Changing a nanobody against a CHC2 zinc finger protein

The target is a CHC2 zinc finger domain-containing protein from Brevibacillus laterosporus, possibly just one domain of it: MRDQLSVEDVKMNVDILDVIQEYVILRKSGRNYVGLCPFHSEKTGSFNVNQQEQFFKCFGCGEGGVVFTFLMKITSEPFAVVLKMLRERQENGIKRVTEGSIKKSTKKLPDKELHQISTSLA

The starting binder is a 116-residue nanobody: QVQLQESGGGLVQAGGSLRLSCVASGRTLGIDMMVWFRQAPGKERKFVAAIDDDATDYAESVKGRFTISRDNAKNTVHLQMNSLKPEDTAVYYCHSFRWSTRPEYWGKGTQVTVSS

Predicted structure:
Amino acid sequence: MRDQLSVEDVKMNVDILDVIQEYVILRKSGRNYVGLCPFHSEKTGSFNVNQQEQFFKCFGCGEGGVVFTFLMKITSEPFAVVLKMLRERQENGIKRVTEGSIKKSTKKLPDKELHQISTSLA
Amino acid sequence: QVQLQESGGGLVQAGGSLRLSCVASGRTLGIDMMVWFRQAPGKERKFVAAIDDDATDYAESVKGRFTISRDNAKNTVHLQMNSLKPEDTAVYYCHSFRWSTRPEYWGKGTQVTVSS
């Protein structure tokens, strides 16, 4: 029987930057990563991700939060669904670490239903 | 209490320059992300420029014309605005955001008016 990770365990083991990079093109800008916000009409690069603090903030629309906040907003799914998504991602992340991947590429996740398009987008 | 105070606004002819300053009291800004916003009449508040440590970012409409900078010794952030256009007319706000604790502070704003 598979153990379910607690909300805190998921937060501690999931890197918000890796998750957000599946949805937003980001460039490094000092200690932050910056891109176009996916939550509002965008003519400015005002969406920021701080990897150290595990928090995002868009100065264009005011949205901000932790990884759960981002996923609930971008997928329009309730917290329970997002938590399940992140538990499954941690299982895939363990596989990627075992395979020796230094940079997590969402295009190379081994689970077929999660990565079918990522092979064509690589 | 933390107070942000903008200065340097005013009336300027198109093509001219202004330098805005934002000084903080009650808090050392050195670890904050500092952001300039502007709000034109009848429009929503929009991002202009940000500085975090030494890294800077700009709205596309101001790139090459505006420069954000920080003087930590004076607890001050500046916005140098060159080649001003009537479209830059707005109230400019200074904003402070701290990643670790996430408090947000806003200045009262300073009016910039660019005449043609």
């Amino acid at each position: 029987m598979r153990d379910q990770l607690s909300v805190e365990d998921v937060k501690m083991n999931v890197d918000i930057l890796d998750v957000i990079q599946e949805y937003v093109i980001l460039r490094k800008s000092g200690r932050n990563y910056v891109g176009l916000c996916p939550f509002h009409s965008e003519k400015t690069g005002s969406f920021n991700v701080n990897q150290q603090e595990q928090f995002f903030k868009c100065f264009g629309c005011g949205e901000g939060g932790v990884v759960f906040t981002f996923l609930m907003k971008i997928t329009s799914e309730p917290f329970a669904v997002v938590l399940k998504m992140l538990r499954e991602r941690q299982e895939n992340g363990i596989k990627r670490v075992t395979e020796g991947s230094i940079k997590k590429s969402t295009k190379k996740l081994p689970d077929k239903e999660l990565h079918q398009i990522s092979t064509s987008l690589a | 209490q933390v107070q942000l105070q903008e200065s340097g606004g005013g009336l300027v002819q198109a093509g001219g320059s202004l330098r805005l300053s934002c000084v903080a009291s009650g808090r050392t800004l050195g670890i904050d992300m500092m952001v300039w916003f502007r709000q034109a009449p009848g429009k929503e508040r929009k991002f202009v420029a940000a500085i975090d440590d030494d890294a800077t970012d700009y709205a596309e409409s101001v790139k090459g014309r505006f420069t954000i900078s920080r003087d930590n010794a004076k607890n001050t952030v500046h916005l140098q605005m060159n080649s001003l256009k009537p479209e830059d007319t707005a109230v400019y706000y200074c904003h402070s955001f701290r990643w670790s604790t996430r408090p947000e502070y806003w200045g009262k704003g300073t009016q910039v008016t660019v005449s043609s």

Numbering runs sequentially along each chain, rather than by an antibody scheme. The target's site spans strands and loops, including the polar stretch Ser29 to Asn32, the loop around Thr44, and a segment where Phe55 and Phe59 flank Lys57. The nanobody's CDR2 faces the polar stretch, while CDR3, CDR1 and the framework share the phenylalanine-bearing segment.

All structures and binding outcomes here are computed predictions, not measurements. Each design changes the working design, the best binder so far, which at first is the starting nanobody.

1. Is the p.Met33Thr variant going to bind the target worse? No, about equally, by prediction. In CDR1, the shorter threonine rests against target Phe59 as methionine did, and binder Trp99 now reaches that ring too. A long side chain seems unnecessary here, but the change is not adopted.

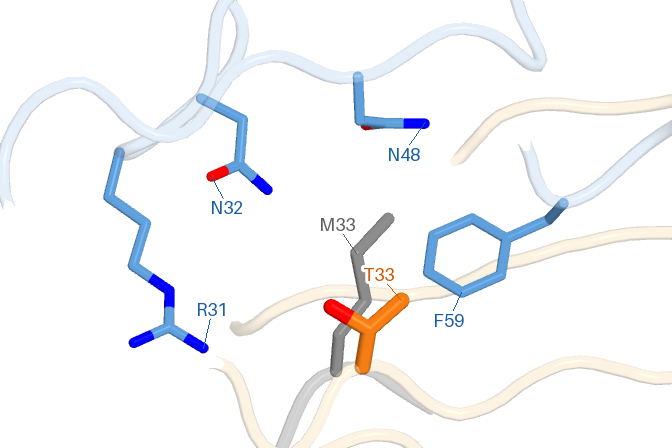
The p.Met33Thr change, with the old side chain gray, the new one orange, and target Arg31, Asn32, Asn48 and Phe59 blue. Throughout, dashed lines are the polar contacts of just the one model drawn; a bond that most other predictions lack is treated as absent in the text.

2. Would you expect p.Met33Thr + p.Ala55Gly to destabilise the complex? Yes, it is predicted to be greatly destabilised. Binder Met33 lay against target Phe59, and Ala55 in CDR2 against target Ser29, but the variant has no reliable placement. Since threonine alone was tolerated, suspicion falls on glycine. Neither change is kept.

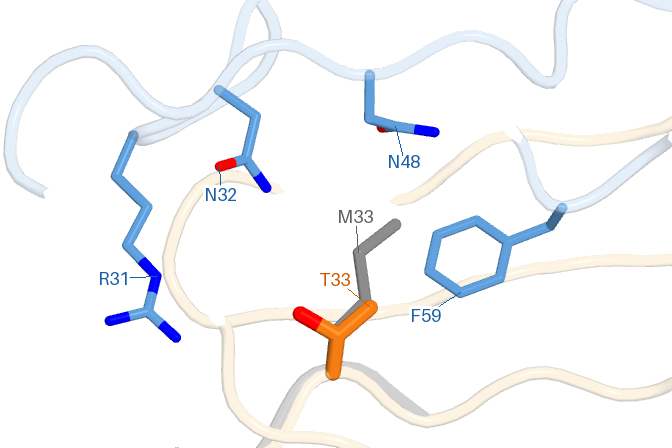
The p.Met33Thr change laid onto the earlier pose, with target Arg31, Asn32, Asn48 and Phe59.

3. Give me a call on p.Ala55Gly + p.Asp57Asn: keep, cut, or indifferent? Cut; predicted binding worsens sharply. Binder Asp57, also in CDR2, had a salt bridge to target Arg27 and a hydrogen bond to target Ser29. Asparagine cannot form that bridge, but with the binding position uncertain, the new contacts are unknown.

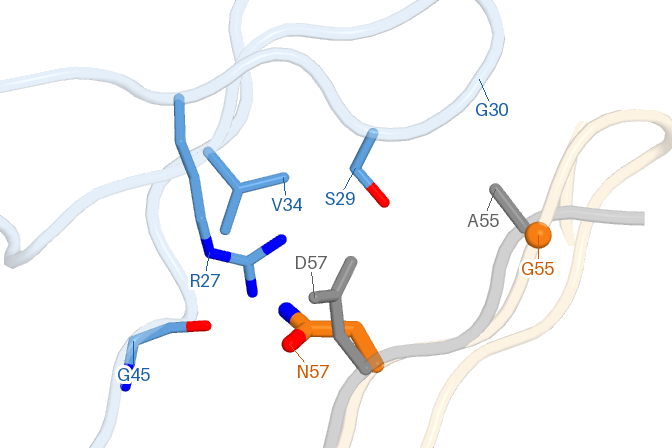
The p.Ala55Gly + p.Asp57Asn changes laid onto the earlier pose, with target Arg27, Ser29, Gly30, Val34 and Gly45.

4. Is p.Ala55Gly alone going to bind the target worse? Yes, far worse in the prediction, so it is dropped. Again no dependable arrangement emerges, and this change could account for both preceding losses. Glycine removes the methyl group that met target Ser29 and frees the backbone, which may unsettle CDR2.

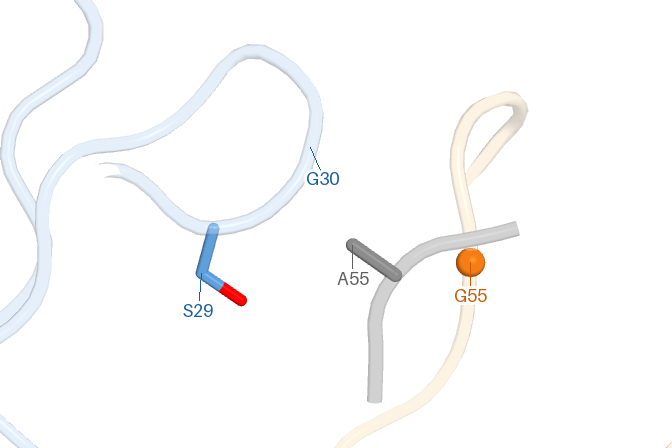
The p.Ala55Gly change, with target Ser29 and Gly30.

5. Would you expect p.Asp57Asn + p.His95Met to destabilise the complex? No, it is predicted to be stabilised, and this becomes the working design. Binder Asn57 trades aspartate's links to target Arg27 and Ser29 for a hydrogen bond to the backbone of target Gly45. In CDR3, Met95 meets target Phe59 as histidine did, and its flexible, nonpolar chain may suit the ring better. Either change could supply the gain.

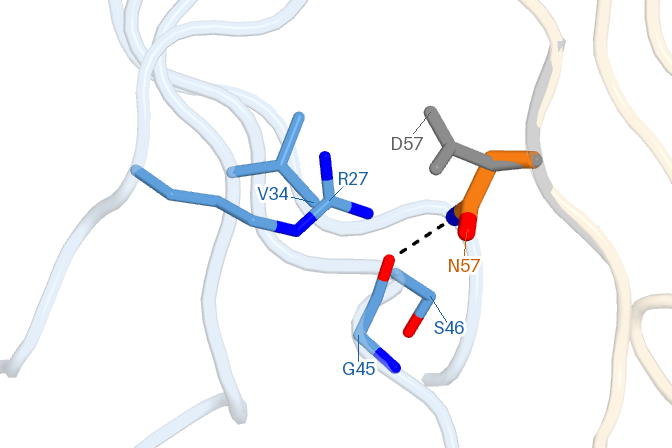
The p.Asp57Asn change, with the old binder laid onto the new pose, near target Arg27, Val34, Gly45 and Ser46.

6. What is your call on p.Phe97Ile + p.Arg102Pro: keep, cut, or indifferent? Cut; predicted binding falls steeply. In CDR3, Phe97 touched target Phe55, Lys57 and Phe59, while Arg102 lay against target Phe55 and hydrogen-bonded to the backbone of target Glu53. The variant cannot be placed with confidence. Losing the flat ring, losing the hydrogen-bond donor or constraining the loop could each contribute.

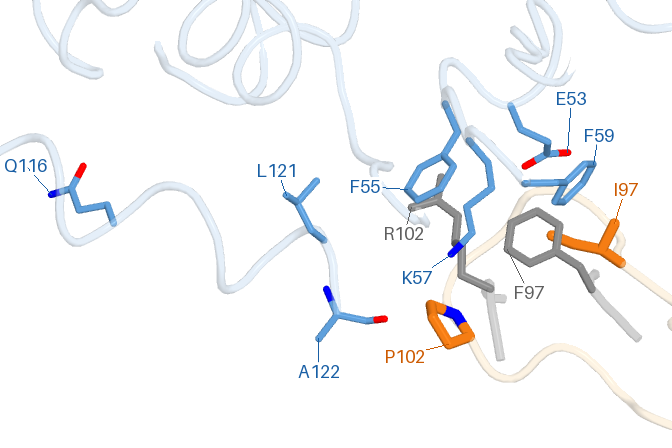
The p.Phe97Ile + p.Arg102Pro changes, with target residues including Glu53, Phe55, Lys57 and Phe59.

7. Is p.Ala55Asp + p.Ala59Leu going to bind the target worse? Yes, predicted binding is worse, and both are discarded. Where alanine grazed target Ser29 and Gly30, Asp55 presses on both and hydrogen-bonds to the Gly30 backbone. Binder Leu59, in CDR2, only brushes target Thr44, as before. Meanwhile binder Asp52 loses its packing against target Arg31, so the new contacts may come at a neighbour's expense.

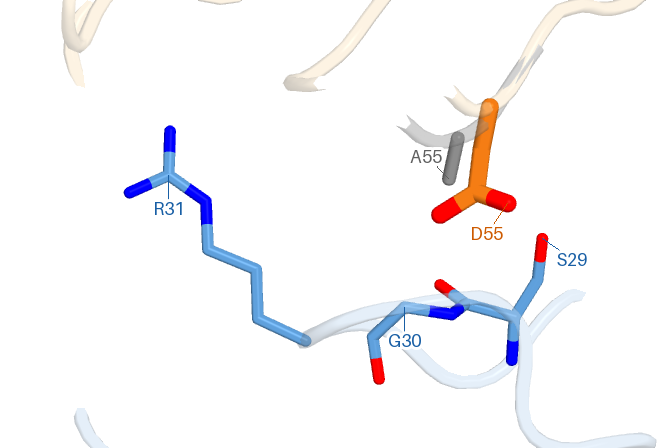
The p.Ala55Asp change, with target Ser29, Gly30 and Arg31.

8. Would you expect p.Glu104Val to destabilise the complex? Yes, it is predicted to be destabilised, so glutamate stays. This CDR3 residue forms a salt bridge with target Lys57. Short, uncharged valine scarcely reaches the lysine, and the missing charge pair probably explains the loss.

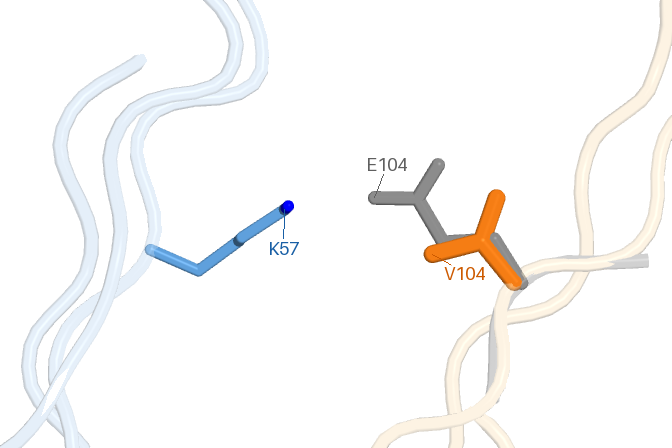
The p.Glu104Val change, with target Lys57.

9. Keep, cut, or indifferent on p.Ala55Pro + p.Met95Phe? Cut; computed binding worsens. Binder Pro55 skims target Ser29 and leaves Gly30, while Phe95 still meets target Phe59. Binder Asp32 gains a salt bridge to target Arg31, Thr56 a backbone hydrogen bond to target Arg27, and Asn57 a contact with target Val34. However, binder Ile31 loses its backbone hydrogen bond to target Arg31. This reshuffling singles out neither change.

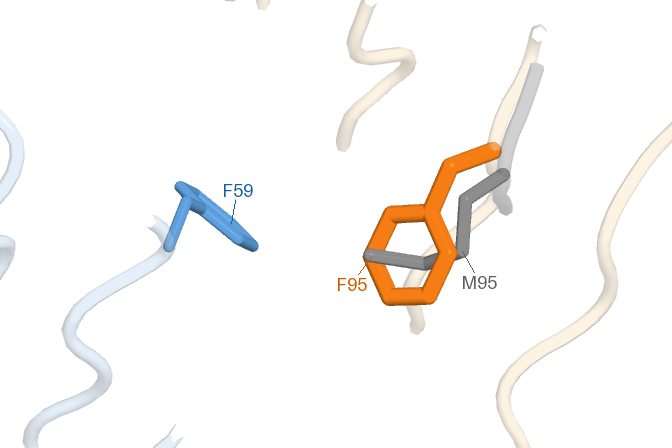
The p.Met95Phe change, with target Phe59.

10. Is the p.Arg102Lys variant going to bind the target worse? Yes, it is predicted to, and arginine stays. Lysine keeps the charge but holds neither target Phe55 nor the Glu53 backbone. Binder Phe97 also leaves target Phe55, and binder Asp52 loses its packing against target Arg31. Arginine's flat guanidinium group, able both to stack and to donate hydrogen bonds, seems to offer more than charge.

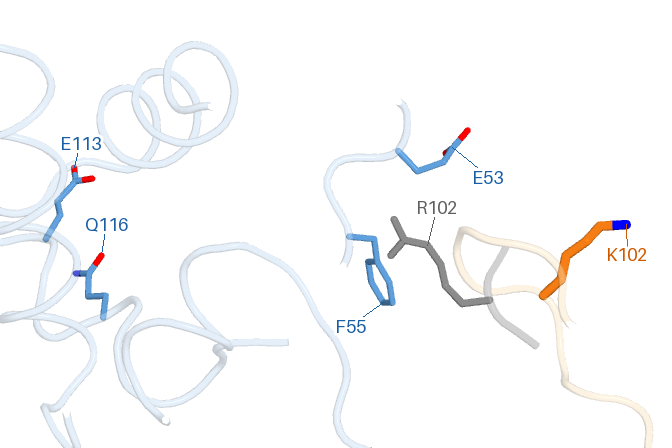
The p.Arg102Lys change, with target Glu53, Phe55, Glu113 and Gln116.

11. Would you expect p.Val35Leu + p.Phe97Trp to destabilise the complex? No, predicted stability stays about the same, and the working design stands. Leu35 in CDR1 still touches target Phe59, and Trp97 retains target Phe55, Lys57 and Phe59, though binder Asp52 no longer nestles against target Arg31. This patch apparently accommodates the larger hydrophobic pair without rewarding it.

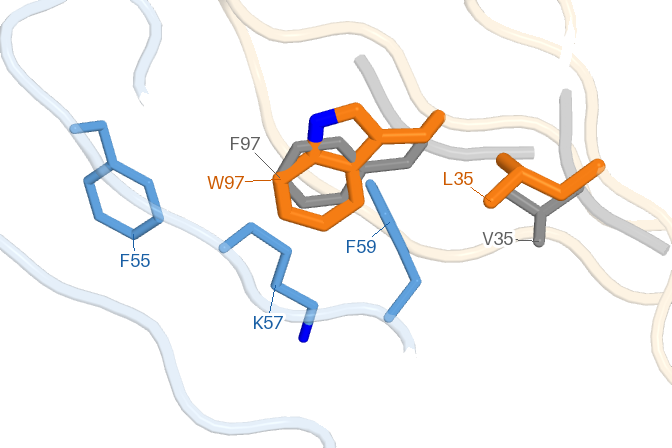
The p.Val35Leu + p.Phe97Trp changes, with target Phe55, Lys57 and Phe59.

12. Your call on p.Met33Thr + p.Asp53Gly: keep, cut, or indifferent? Keep; predicted binding improves, giving a new working design. As in design 1, Thr33 stays against target Phe59 and binder Trp99 joins it. Position 53 in CDR2 makes no lasting contact before or after. Glycine might ease the loop's turn, but it is not tried alone, and threonine's earlier neutral result came in a different background.

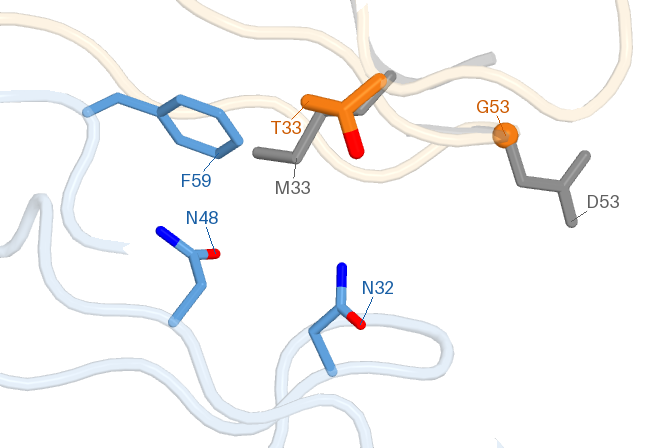
The p.Met33Thr + p.Asp53Gly changes, with target Asn32, Asn48 and Phe59.

13. Is p.Trp99Ser + p.Arg102Asn going to bind the target worse? Yes, much worse by prediction, so both are rejected. Trp99 in CDR3 spanned target Asn32, Asn48, Asn50, Glu53, Phe55, Phe56, Lys57 and Phe59; little serine reaches only Phe55. Asn102 loses arginine's contacts, and binder Asp52 its packing against target Arg31. Removing the broad indole ring is probably costly, although replacing Arg102 can hurt by itself.

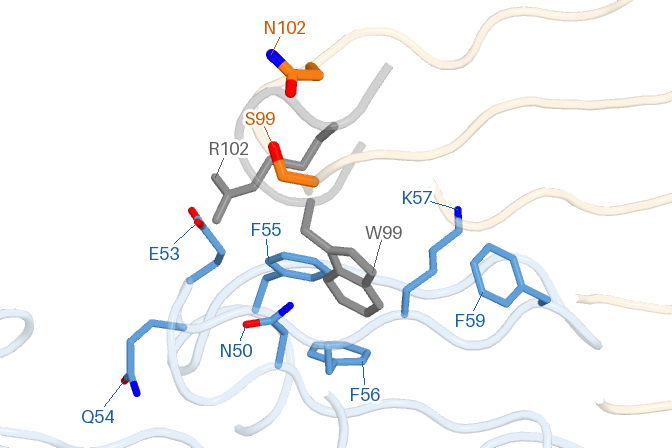
The p.Trp99Ser + p.Arg102Asn changes, with target Asn50 and Glu53 through Lys57, plus Phe59.

14. Would you expect p.Asp52Glu + p.Asn57Phe to destabilise the complex? Yes, severely in the prediction, and neither is retained. In CDR2, Glu52 preserves the salt bridge to target Arg31 and the hydrogen bond to target Asn32, but loses aspartate's close packing with the arginine. Binder Phe57 exchanges the target Gly45 hydrogen bond for contact with target Val34. This polar region may prefer shorter side chains.

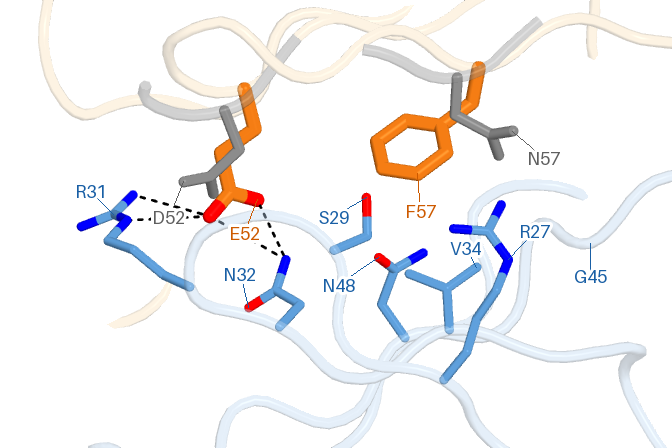
The p.Asp52Glu + p.Asn57Phe changes, with target residues including Arg31, Asn32, Val34 and Gly45.

15. How would you call p.Glu104Asp: keep, cut, or indifferent? Cut; modelled binding worsens. Aspartate has the same charge but, one carbon shorter, loses target Lys57. Binder Arg102 also lets go of target Glu53 and Phe55, and Trp99 of target Phe59. New contacts from binder Ala50 to target Phe59 and Thr101 to target Phe55 do not compensate. Together with valine, this suggests that position 104 needs both charge and reach.

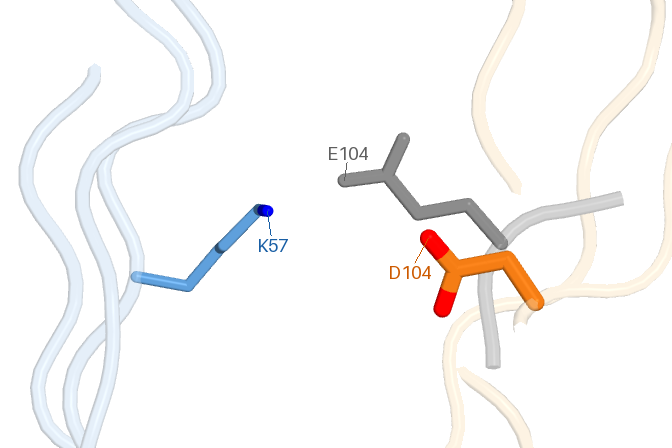
The p.Glu104Asp change, with target Lys57.

16. Is the p.Pro103Glu variant going to bind the target worse? No, it is predicted to bind better and becomes the working design. Neither residue at this CDR3 position holds a persistent contact with the target, so contacts do not explain the gain. Removing proline's constraint might help the neighbouring Arg102 and Glu104 settle.

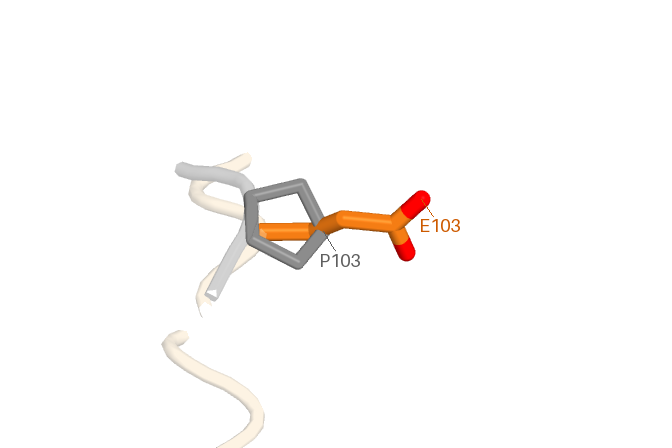
The p.Pro103Glu change, with no target residue close enough to be drawn.

17. Would you expect p.Ala59Ser + p.Phe97Asp to destabilise the complex? Yes, a large destabilisation is predicted, and both are dropped. Binder Ser59 grazes target Thr44 as alanine did. Asp97 gains a salt bridge to target Lys57 and keeps Phe59, but loses Phe55. Binder Trp99 leaves target Phe59, Asp52 shifts its hydrogen bond from target Asn32 to the Arg31 backbone, and binder Arg70 nears that like-charged arginine. A charge is probably a poor substitute for a ring in this aromatic patch.

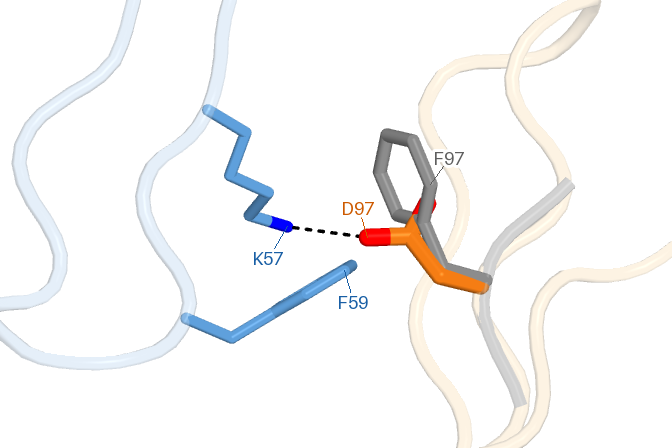
The p.Phe97Asp change, with the old binder laid onto the new pose, near target Lys57 and Phe59.

18. Give me a call on p.Ile31Leu + p.Tyr58Asn: keep, cut, or indifferent? Indifferent; predicted binding is essentially flat, so the working design stands. Position 31 in CDR1 hydrogen-bonds to target Arg31 through its backbone, which leucine does equally well. Binder position 58 in CDR2 only brushes target Thr44 with either residue, so little seems to be at stake.

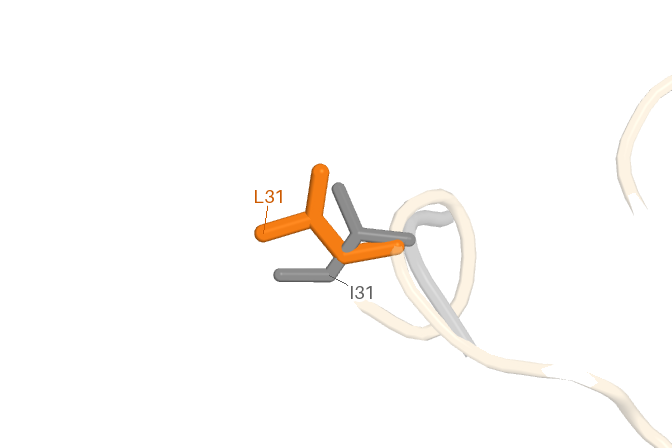
The p.Ile31Leu change, with no target residue close enough to be drawn.

The best overall is design 16, carrying p.Met33Thr + p.Asp53Gly + p.Asp57Asn + p.His95Met + p.Pro103Glu. It has a confidently modelled interface and is predicted to bind far better than the start: QVQLQESGGGLVQAGGSLRLSCVASGRTLGIDTMVWFRQAPGKERKFVAAIDGDATNYAESVKGRFTISRDNAKNTVHLQMNSLKPEDTAVYYCMSFRWSTREEYWGKGTQVTVSS

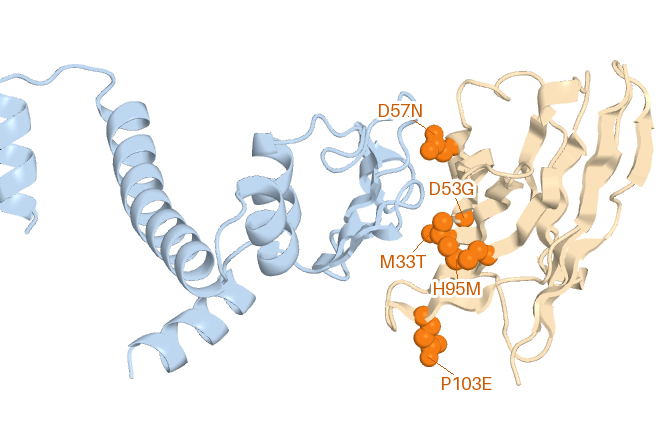
The final complex, with the target pale blue, the binder pale orange, and side chains that differ from the start as orange spheres.

For this target, the predictions favor surrounding its Phe59 with uncharged side chains: binder Thr33, Val35, Phe37, Phe47 and Met95. They favor an aromatic ring at binder position 97 and the broad Trp99 across target Phe55, Lys57 and Phe59. Beside these, Arg102 holds target Phe55 and the Glu53 backbone, and Glu104 reaches target Lys57. On the polar side, they favor binder Asp52 against target Arg31 and Asn32, Ala55 beside target Ser29, and Asn57 at the backbone of target Gly45. Binder Gly53 and Glu103 accompany predicted gains without steady contacts.

The clearest things to avoid are glycine at binder position 55, lysine at 102, and valine or aspartate at 104. Shrinking the aromatics at 97 or 99, or enlarging 52 and 57, also looks costly, though those changes are tried only in pairs. Neither a conserved charge nor an added contact guarantees that predicted binding will hold.